Engineer: The target is a Dabb family protein from a Clostridiaceae bacterium. The site spans a helical face, a loop and a neighbouring strand, and the binder is a nanobody.

Target sequence: MLKHIVLWTLKKSFSHEEKEQAMTKMIQKLGALPELIPFIREFDVVQNVNHDGRNMEIALISAFDSLEDLDRYAVHPDHKKVAEFISTVVETRAAIDYETN

Starting nanobody: QVQLQESGGGLVQPGGSLRLSCAASGFTSSIIFMGWFRQAPGKEREFVAASSIGVDNTNYADSVKGRFTISTDNAKNTVYLQMNSLNSGDTAVYYCAARVNFNARGTSPETFDYWGQGTQVTVSS

Predicted starting complex, target first:
Amino acid sequence: MLKHIVLWTLKKSFSHEEKEQAMTKMIQKLGALPELIPFIREFDVVQNVNHDGRNMEIALISAFDSLEDLDRYAVHPDHKKVAEFISTVVETRAAIDYETN
Amino acid sequence: QVQLQESGGGLVQPGGSLRLSCAASGFTSSIIFMGWFRQAPGKEREFVAASSIGVDNTNYADSVKGRFTISTDNAKNTVYLQMNSLNSGDTAVYYCAARVNFNARGTSPETFDYWGQGTQVTVSS
Repeated sequence: MLKHIVLWTLKKSFSHEEKEQAMTKMIQKLGALPELIPFIREFDVVQNVNHDGRNMEIALISAFDSLEDLDRYAVHPDHKKVAEFISTVVETRAAIDYETN
Repeated sequence: QVQLQESGGGLVQPGGSLRLSCAASGFTSSIIFMGWFRQAPGKEREFVAASSIGVDNTNYADSVKGRFTISTDNAKNTVYLQMNSLNSGDTAVYYCAARVNFNARGTSPETFDYWGQGTQVTVSS
């Protein structure tokens, strides 16, 4: 099992309302991917609840059978469309990929 | 409190049309998939149509393809079902359903997390 975890912050220029709207759209668009991409094994999009200013704001927690399937996900047309939208609202991105049993 | 509120049901003649609406409110989790089911007296609840929210991905039961159209208004958290060329076989209570679970897939009723109370559609001559 390959875990793919991505963390984001939203654009610093966004007002509170703009961040909430962008967050909702991002979650909805990411949330459509498991229906469209059958080889995703686990998928969760979660929001940060500790607002002391040190944390990232939104995370994807996902799993695949292999690095090969993660590559297939990365180039999948529906993922690319969602990634394009995310690029319009995100300030920073961090990711880690790791194996579990 | 989470609520799905259907509207637009009623009595219609064969060949007629109706437009159902389902408004979602009170959700703390984002809705990612919405759909319509129906149940006629003495029958099991059956899938009619469903759509992903925020992307163009729609699904229809074979019995309604070409006659029914699902659409969404994401700004209003609302899903619609345009029902054309109605016949007596379409008489049922129509239920709105919503999914917030990222790990559920498909169009079986157990894959939906929330349900409306239903709206009656009656097709009679």

How do they meet?

Analyst: All structures and outcomes here are a model's predictions, plausible but unmeasured. Numbering is sequential along each chain, not an antibody scheme. CDR1 and CDR2 lie along the helical face. In CDR3, Phe102 sits between helix and strand, Arg99 forms a salt bridge with target Glu35, and Arg105 reaches the loop.

Engineer: What does N57Y do in CDR2?

Analyst: It ranks better and becomes the working design. Asparagine rests against target Leu36, while tyrosine covers Glu35 too, and binder Phe33 now meets target Ala32. The broad ring probably fills out this edge of the interface.

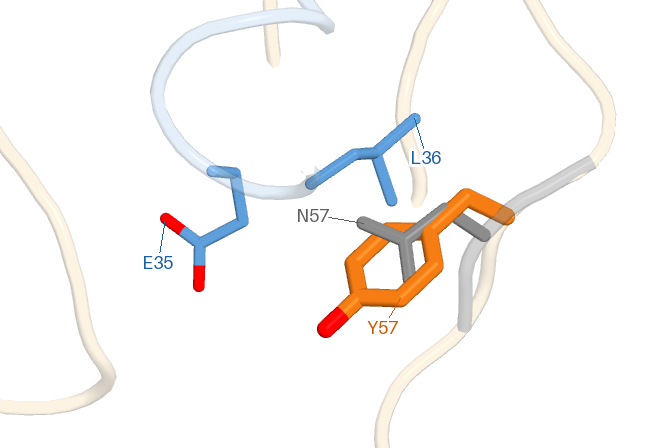
N57Y beside target Glu35 and Leu36, with the old side chain gray, the new one orange and target residues blue. The close-ups each come from a single predicted structure, whose polar contacts are dashed; the text goes by what most predictions agree on, which may be fewer bonds.

Engineer: And serine there, Y57S?

Analyst: Predicted binding is far weaker. Serine only grazes target Leu36, binder Phe33 leaves target Ala32, and binder Gly54 and Val55 lose target Lys29. Tyrosine stays, and may help seat its neighbours.

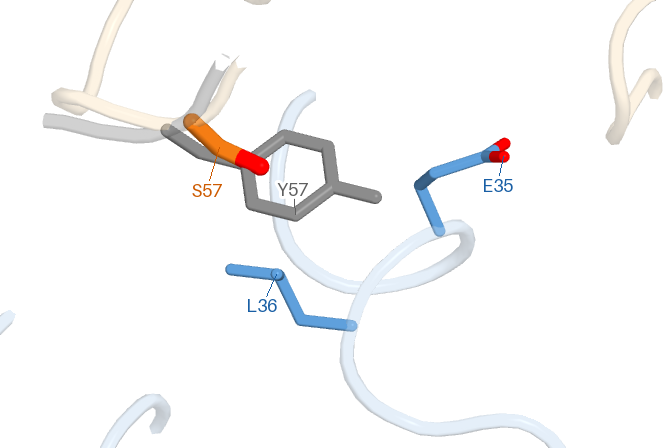
Y57S beside target Glu35 and Leu36.

Engineer: What about T28I in CDR1?

Analyst: It is predicted to strengthen binding and is carried forward. Threonine has no steady contact, and isoleucine merely brushes target Gln28. However, binder Ser29 now meets target Thr24, and binder Ile32 meets target Ile27, so the benefit may be indirect.

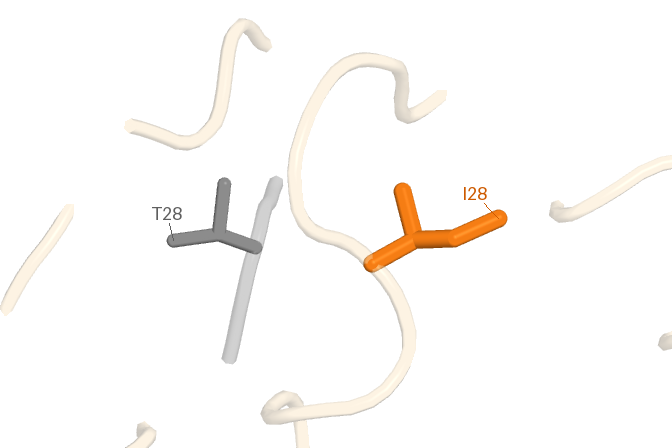
T28I with the old binder laid onto the new pose, and no target residue close enough to draw.

Engineer: How does R105K fare in CDR3?

Analyst: It ranks about the same, so arginine stays. Lysine keeps hydrogen bonds to the target backbone at Pro38 and Ile40 and still lies against Glu35, though it loses Pro34. Either long, positive donor seems to suit these carbonyls.

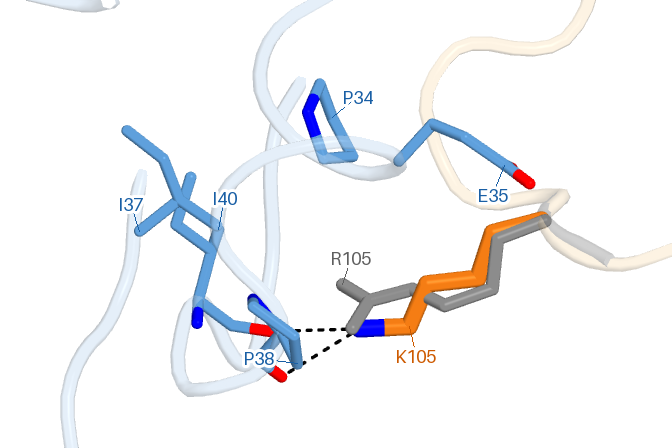
R105K among target Pro34, Glu35, Pro38 and Ile40.

Engineer: Next door, G106L?

Analyst: This variant ranks far worse. Glycine's backbone hydrogen-bonds to target Glu35, whereas with leucine the nanobody cannot be placed reliably. Such a close approach may leave no room for a side chain.

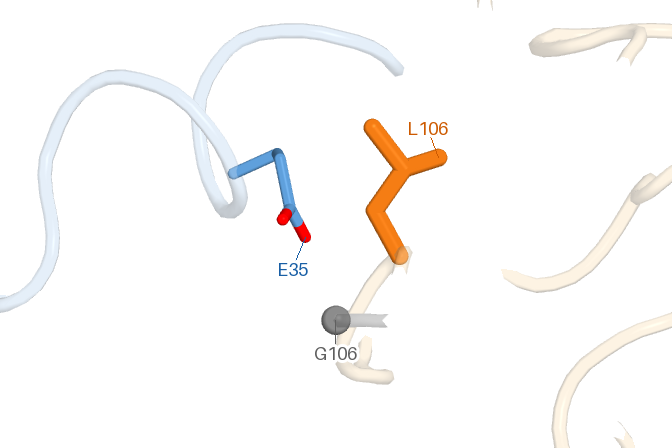
G106L beside target Glu35.

Engineer: What happens with I31E in CDR1?

Analyst: It is a far poorer predicted binder, with no dependable pose. Isoleucine only skims target Gln28, so its contacts don't explain so large a drop.

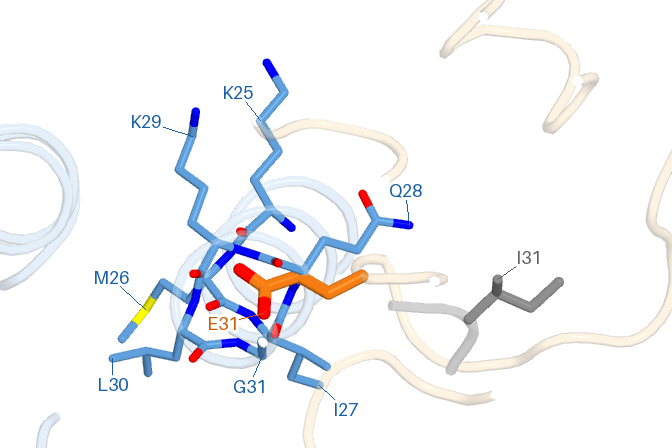
I31E laid onto the earlier design's pose, beside target Lys25 through Gly31.

Engineer: And F102N in CDR3?

Analyst: It is predicted to weaken binding. Phenylalanine spans target Ile27 and Gly31 on the helix and Phe43, Asp44 and Val45 on the strand. Asparagine keeps only Asp44 and Val45, and its new hydrogen bond to the Val45 backbone apparently cannot replace the lost nonpolar packing.

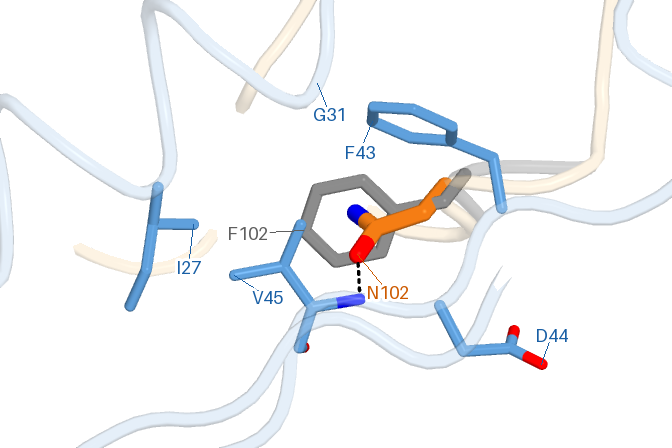
F102N among target Ile27, Gly31, Phe43, Asp44 and Val45.

Engineer: What does V55L do in CDR2?

Analyst: Predicted binding hardly changes, and valine stays. Leucine keeps target Ala32 and exchanges Lys29 for Val82, which looks like an even trade.

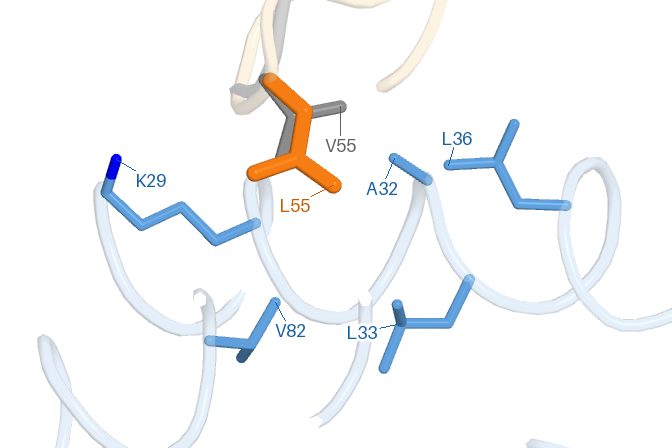
V55L near target Lys29, Ala32 and Val82.

Engineer: How about F102L?

Analyst: It ranks level with the working design and isn't kept. Leucine loses target Ile27 but still bridges Gly31 and the strand, suggesting that an aromatic ring is optional here.

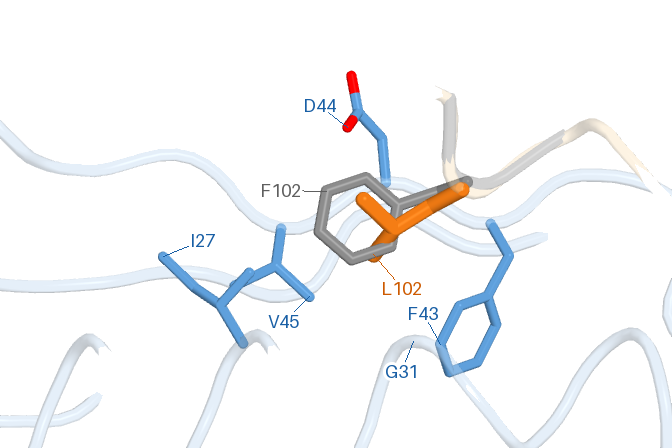
F102L among target Ile27, Gly31, Phe43, Asp44 and Val45.

Engineer: And G106A?

Analyst: It is predicted to destabilize the complex greatly. The backbone hydrogen bond to target Glu35 goes, and binder Arg105 no longer rests on target Pro34. As with leucine, crowding is plausible, or the loop may need a backbone shape that glycine adopts most easily.

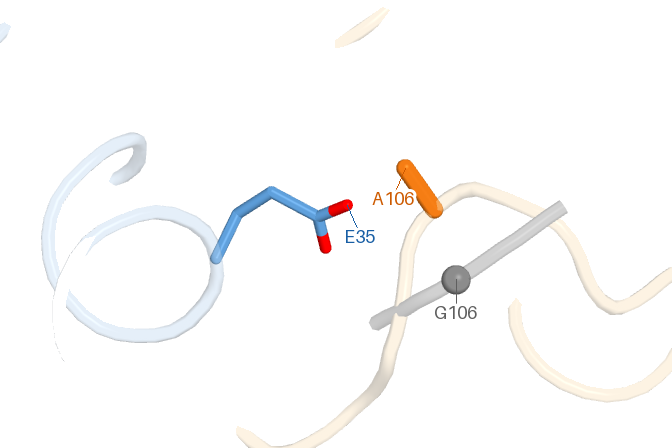
G106A beside target Glu35.

Engineer: What does F102M give?

Analyst: A better predicted binder, which becomes the working design. Methionine touches the same target residues as phenylalanine. Binder Ile31 gains a backbone hydrogen bond to target Gln28, while binder Ile32 loses target Ile27 and binder Arg105 loses its bond to target Pro38. The flexible nonpolar chain may fit more comfortably, though the contacts alone don't show why.

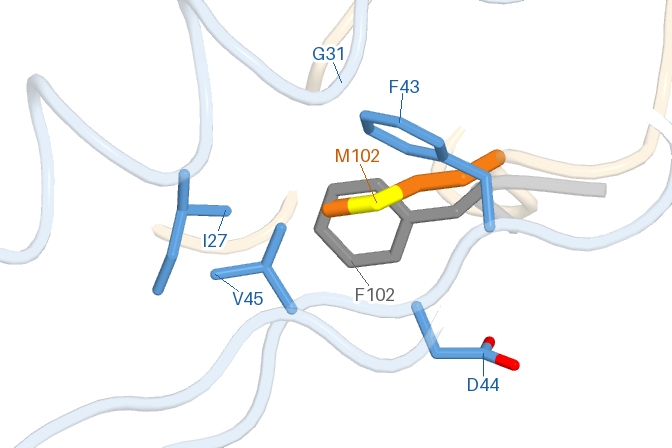
F102M among target Ile27, Gly31, Phe43, Asp44 and Val45.

Engineer: What about R105Y?

Analyst: Predicted binding is much weaker, and the pose becomes uncertain. Arginine hydrogen-bonds to the target backbone at Pro34 and Ile40. A rigid, neutral ring probably cannot serve that loop as arginine or lysine does.

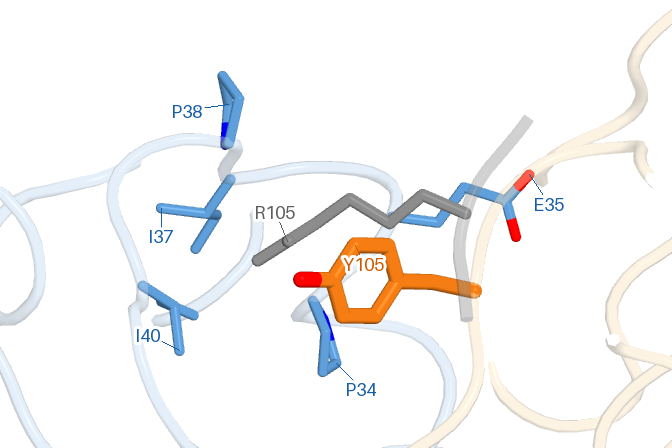
R105Y among target Pro34, Glu35, Pro38 and Ile40.

Engineer: And N103W, also in CDR3?

Analyst: It ranks worse. Tryptophan, like asparagine, hydrogen-bonds to the backbone of target Phe43, and it adds packing against Glu42 and Phe43. The contacts don't account for the loss, though bulk may carry a cost.

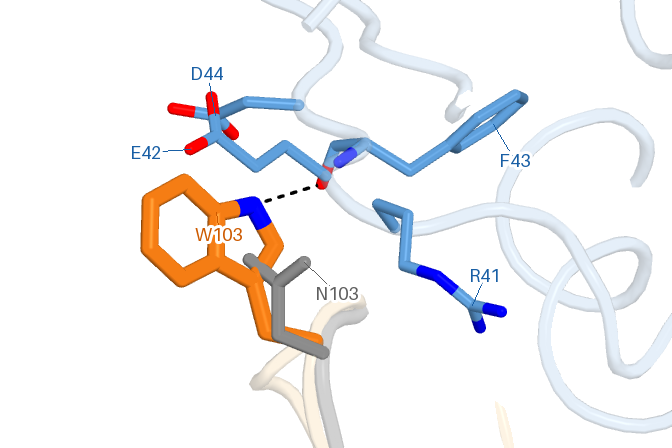
N103W along target Arg41 through Asp44.

Engineer: How does Y57S fare now that the binder has Ile28 and Met102?

Analyst: It is again predicted to weaken binding, though less severely. Serine gives up target Glu35 and scarcely reaches Leu36. A new hydrogen bond from binder Asn103 to target Asp44 may soften the loss.

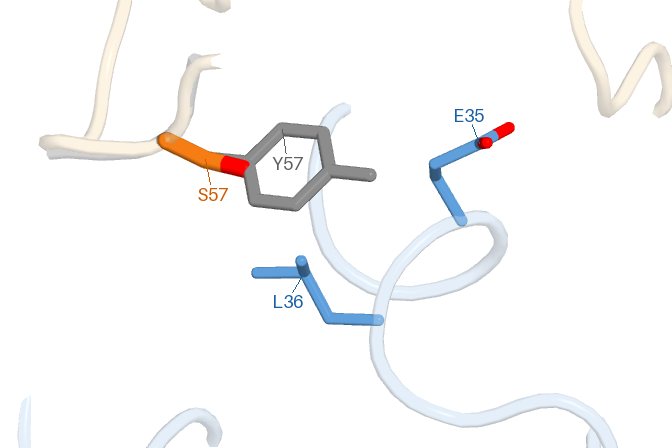
Y57S beside target Glu35 and Leu36.

Engineer: What about N103G?

Analyst: The ranking is essentially unchanged, so asparagine stays. Glycine loses the hydrogen bond to target Phe43, while binder Ile32 regains target Ile27 and binder Arg105 regains target Pro38. The asparagine's bond seems dispensable.

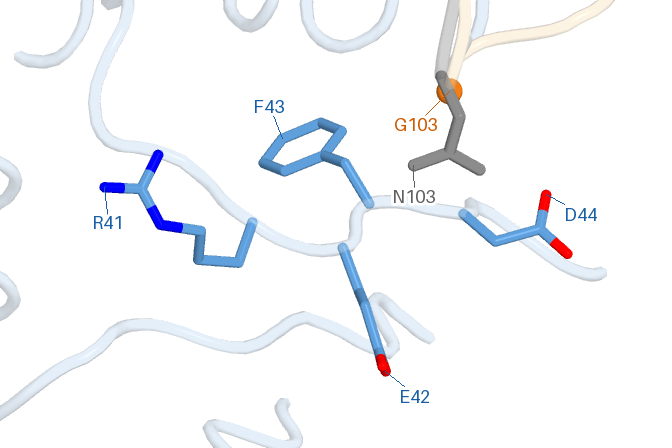
N103G along target Arg41 through Asp44.

Engineer: And I31D?

Analyst: It ranks far worse. Isoleucine's backbone bonds to target Gln28, but aspartate yields no reliable pose. Both acidic substitutions behave alike, perhaps because a carboxylate is costly to shield from water here or reshapes CDR1.

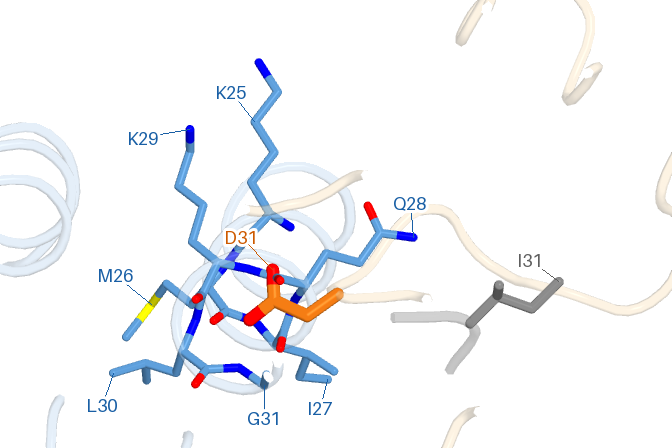
I31D laid onto the earlier design's pose, beside target Lys25 through Gly31.

Engineer: What does M102R do?

Analyst: It is predicted to destabilize the complex sharply. Methionine's close packing gives way to glancing contacts with target Ile27, Pro34 and the strand. A charged group probably suits this largely nonpolar patch poorly.

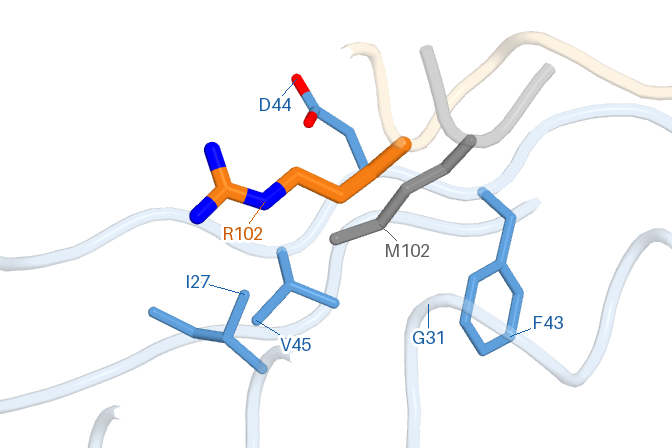
M102R among target Ile27, Gly31, Phe43, Asp44 and Val45.

Engineer: How about S29K in CDR1?

Analyst: Predicted binding is about the same, and serine stays. Lysine keeps target Thr24 and adds a salt bridge to Glu20, while binder Ile31 loses its bond to target Gln28. Surface salt bridges often add little because water competes for both charges.

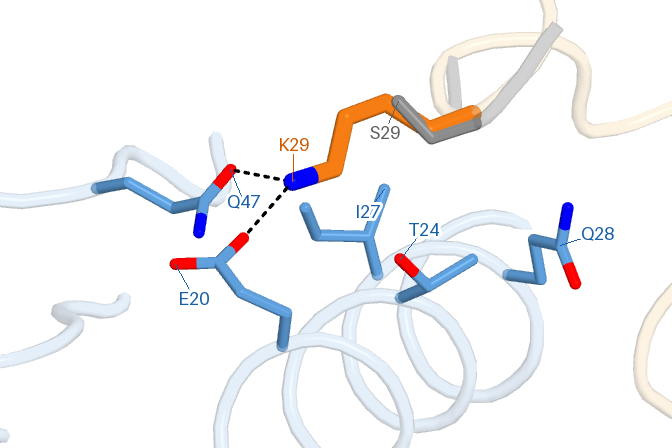
S29K near target Glu20, Thr24 and Gln28.

Engineer: And I53V in CDR2?

Analyst: It ranks neither better nor worse, so isoleucine stays. Both side chains lie against target Gln28, although binder Ile31 loses its bond there. Isoleucine's extra carbon appears to matter little.

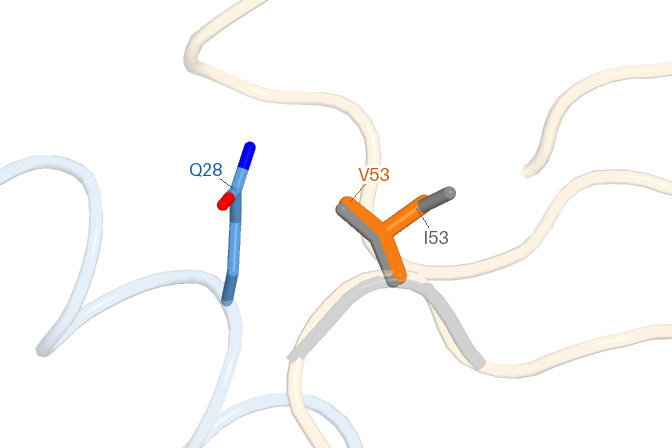
I53V beside target Gln28.

Engineer: Which design is best overall?

Analyst: The one carrying T28I/N57Y/F102M, which ranks far better than the start and has a confidently predicted interface.

Its sequence: QVQLQESGGGLVQPGGSLRLSCAASGFISSIIFMGWFRQAPGKEREFVAASSIGVDYTNYADSVKGRFTISTDNAKNTVYLQMNSLNSGDTAVYYCAARVNMNARGTSPETFDYWGQGTQVTVSS

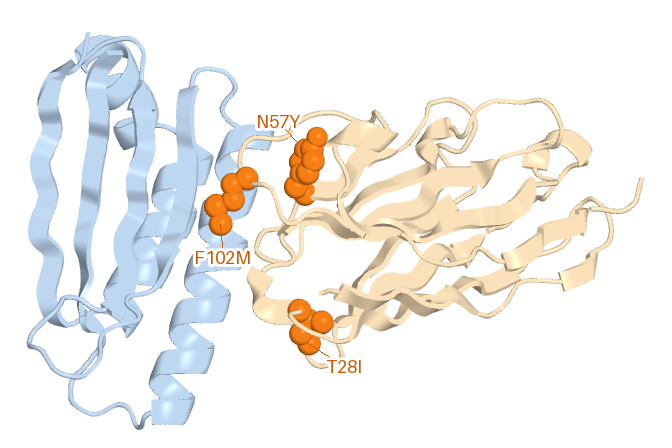
The final complex, with the target pale blue, the binder pale orange and the T28I/N57Y/F102M side chains as orange spheres.

Engineer: What does this target want from a binder?

Analyst: The predictions favor a nonpolar side chain at binder position 102, bridging the target's helix and strand, with methionine ahead of phenylalanine and leucine. They favor tyrosine at 57 over target Glu35 and Leu36, arginine or lysine at 105 for the target's backbone carbonyls, and glycine at 106 against target Glu35. Isoleucine at 28 seems to help indirectly, while binder positions 29, 53 and 55 tolerate the substitutions tried.

They disfavor acidic residues at 31, serine at 57, asparagine or arginine at 102, tryptophan at 103, tyrosine at 105, and even a methyl group at 106. Fit appears to matter most, since an added hydrogen bond or salt bridge does not by itself make a better predicted binder.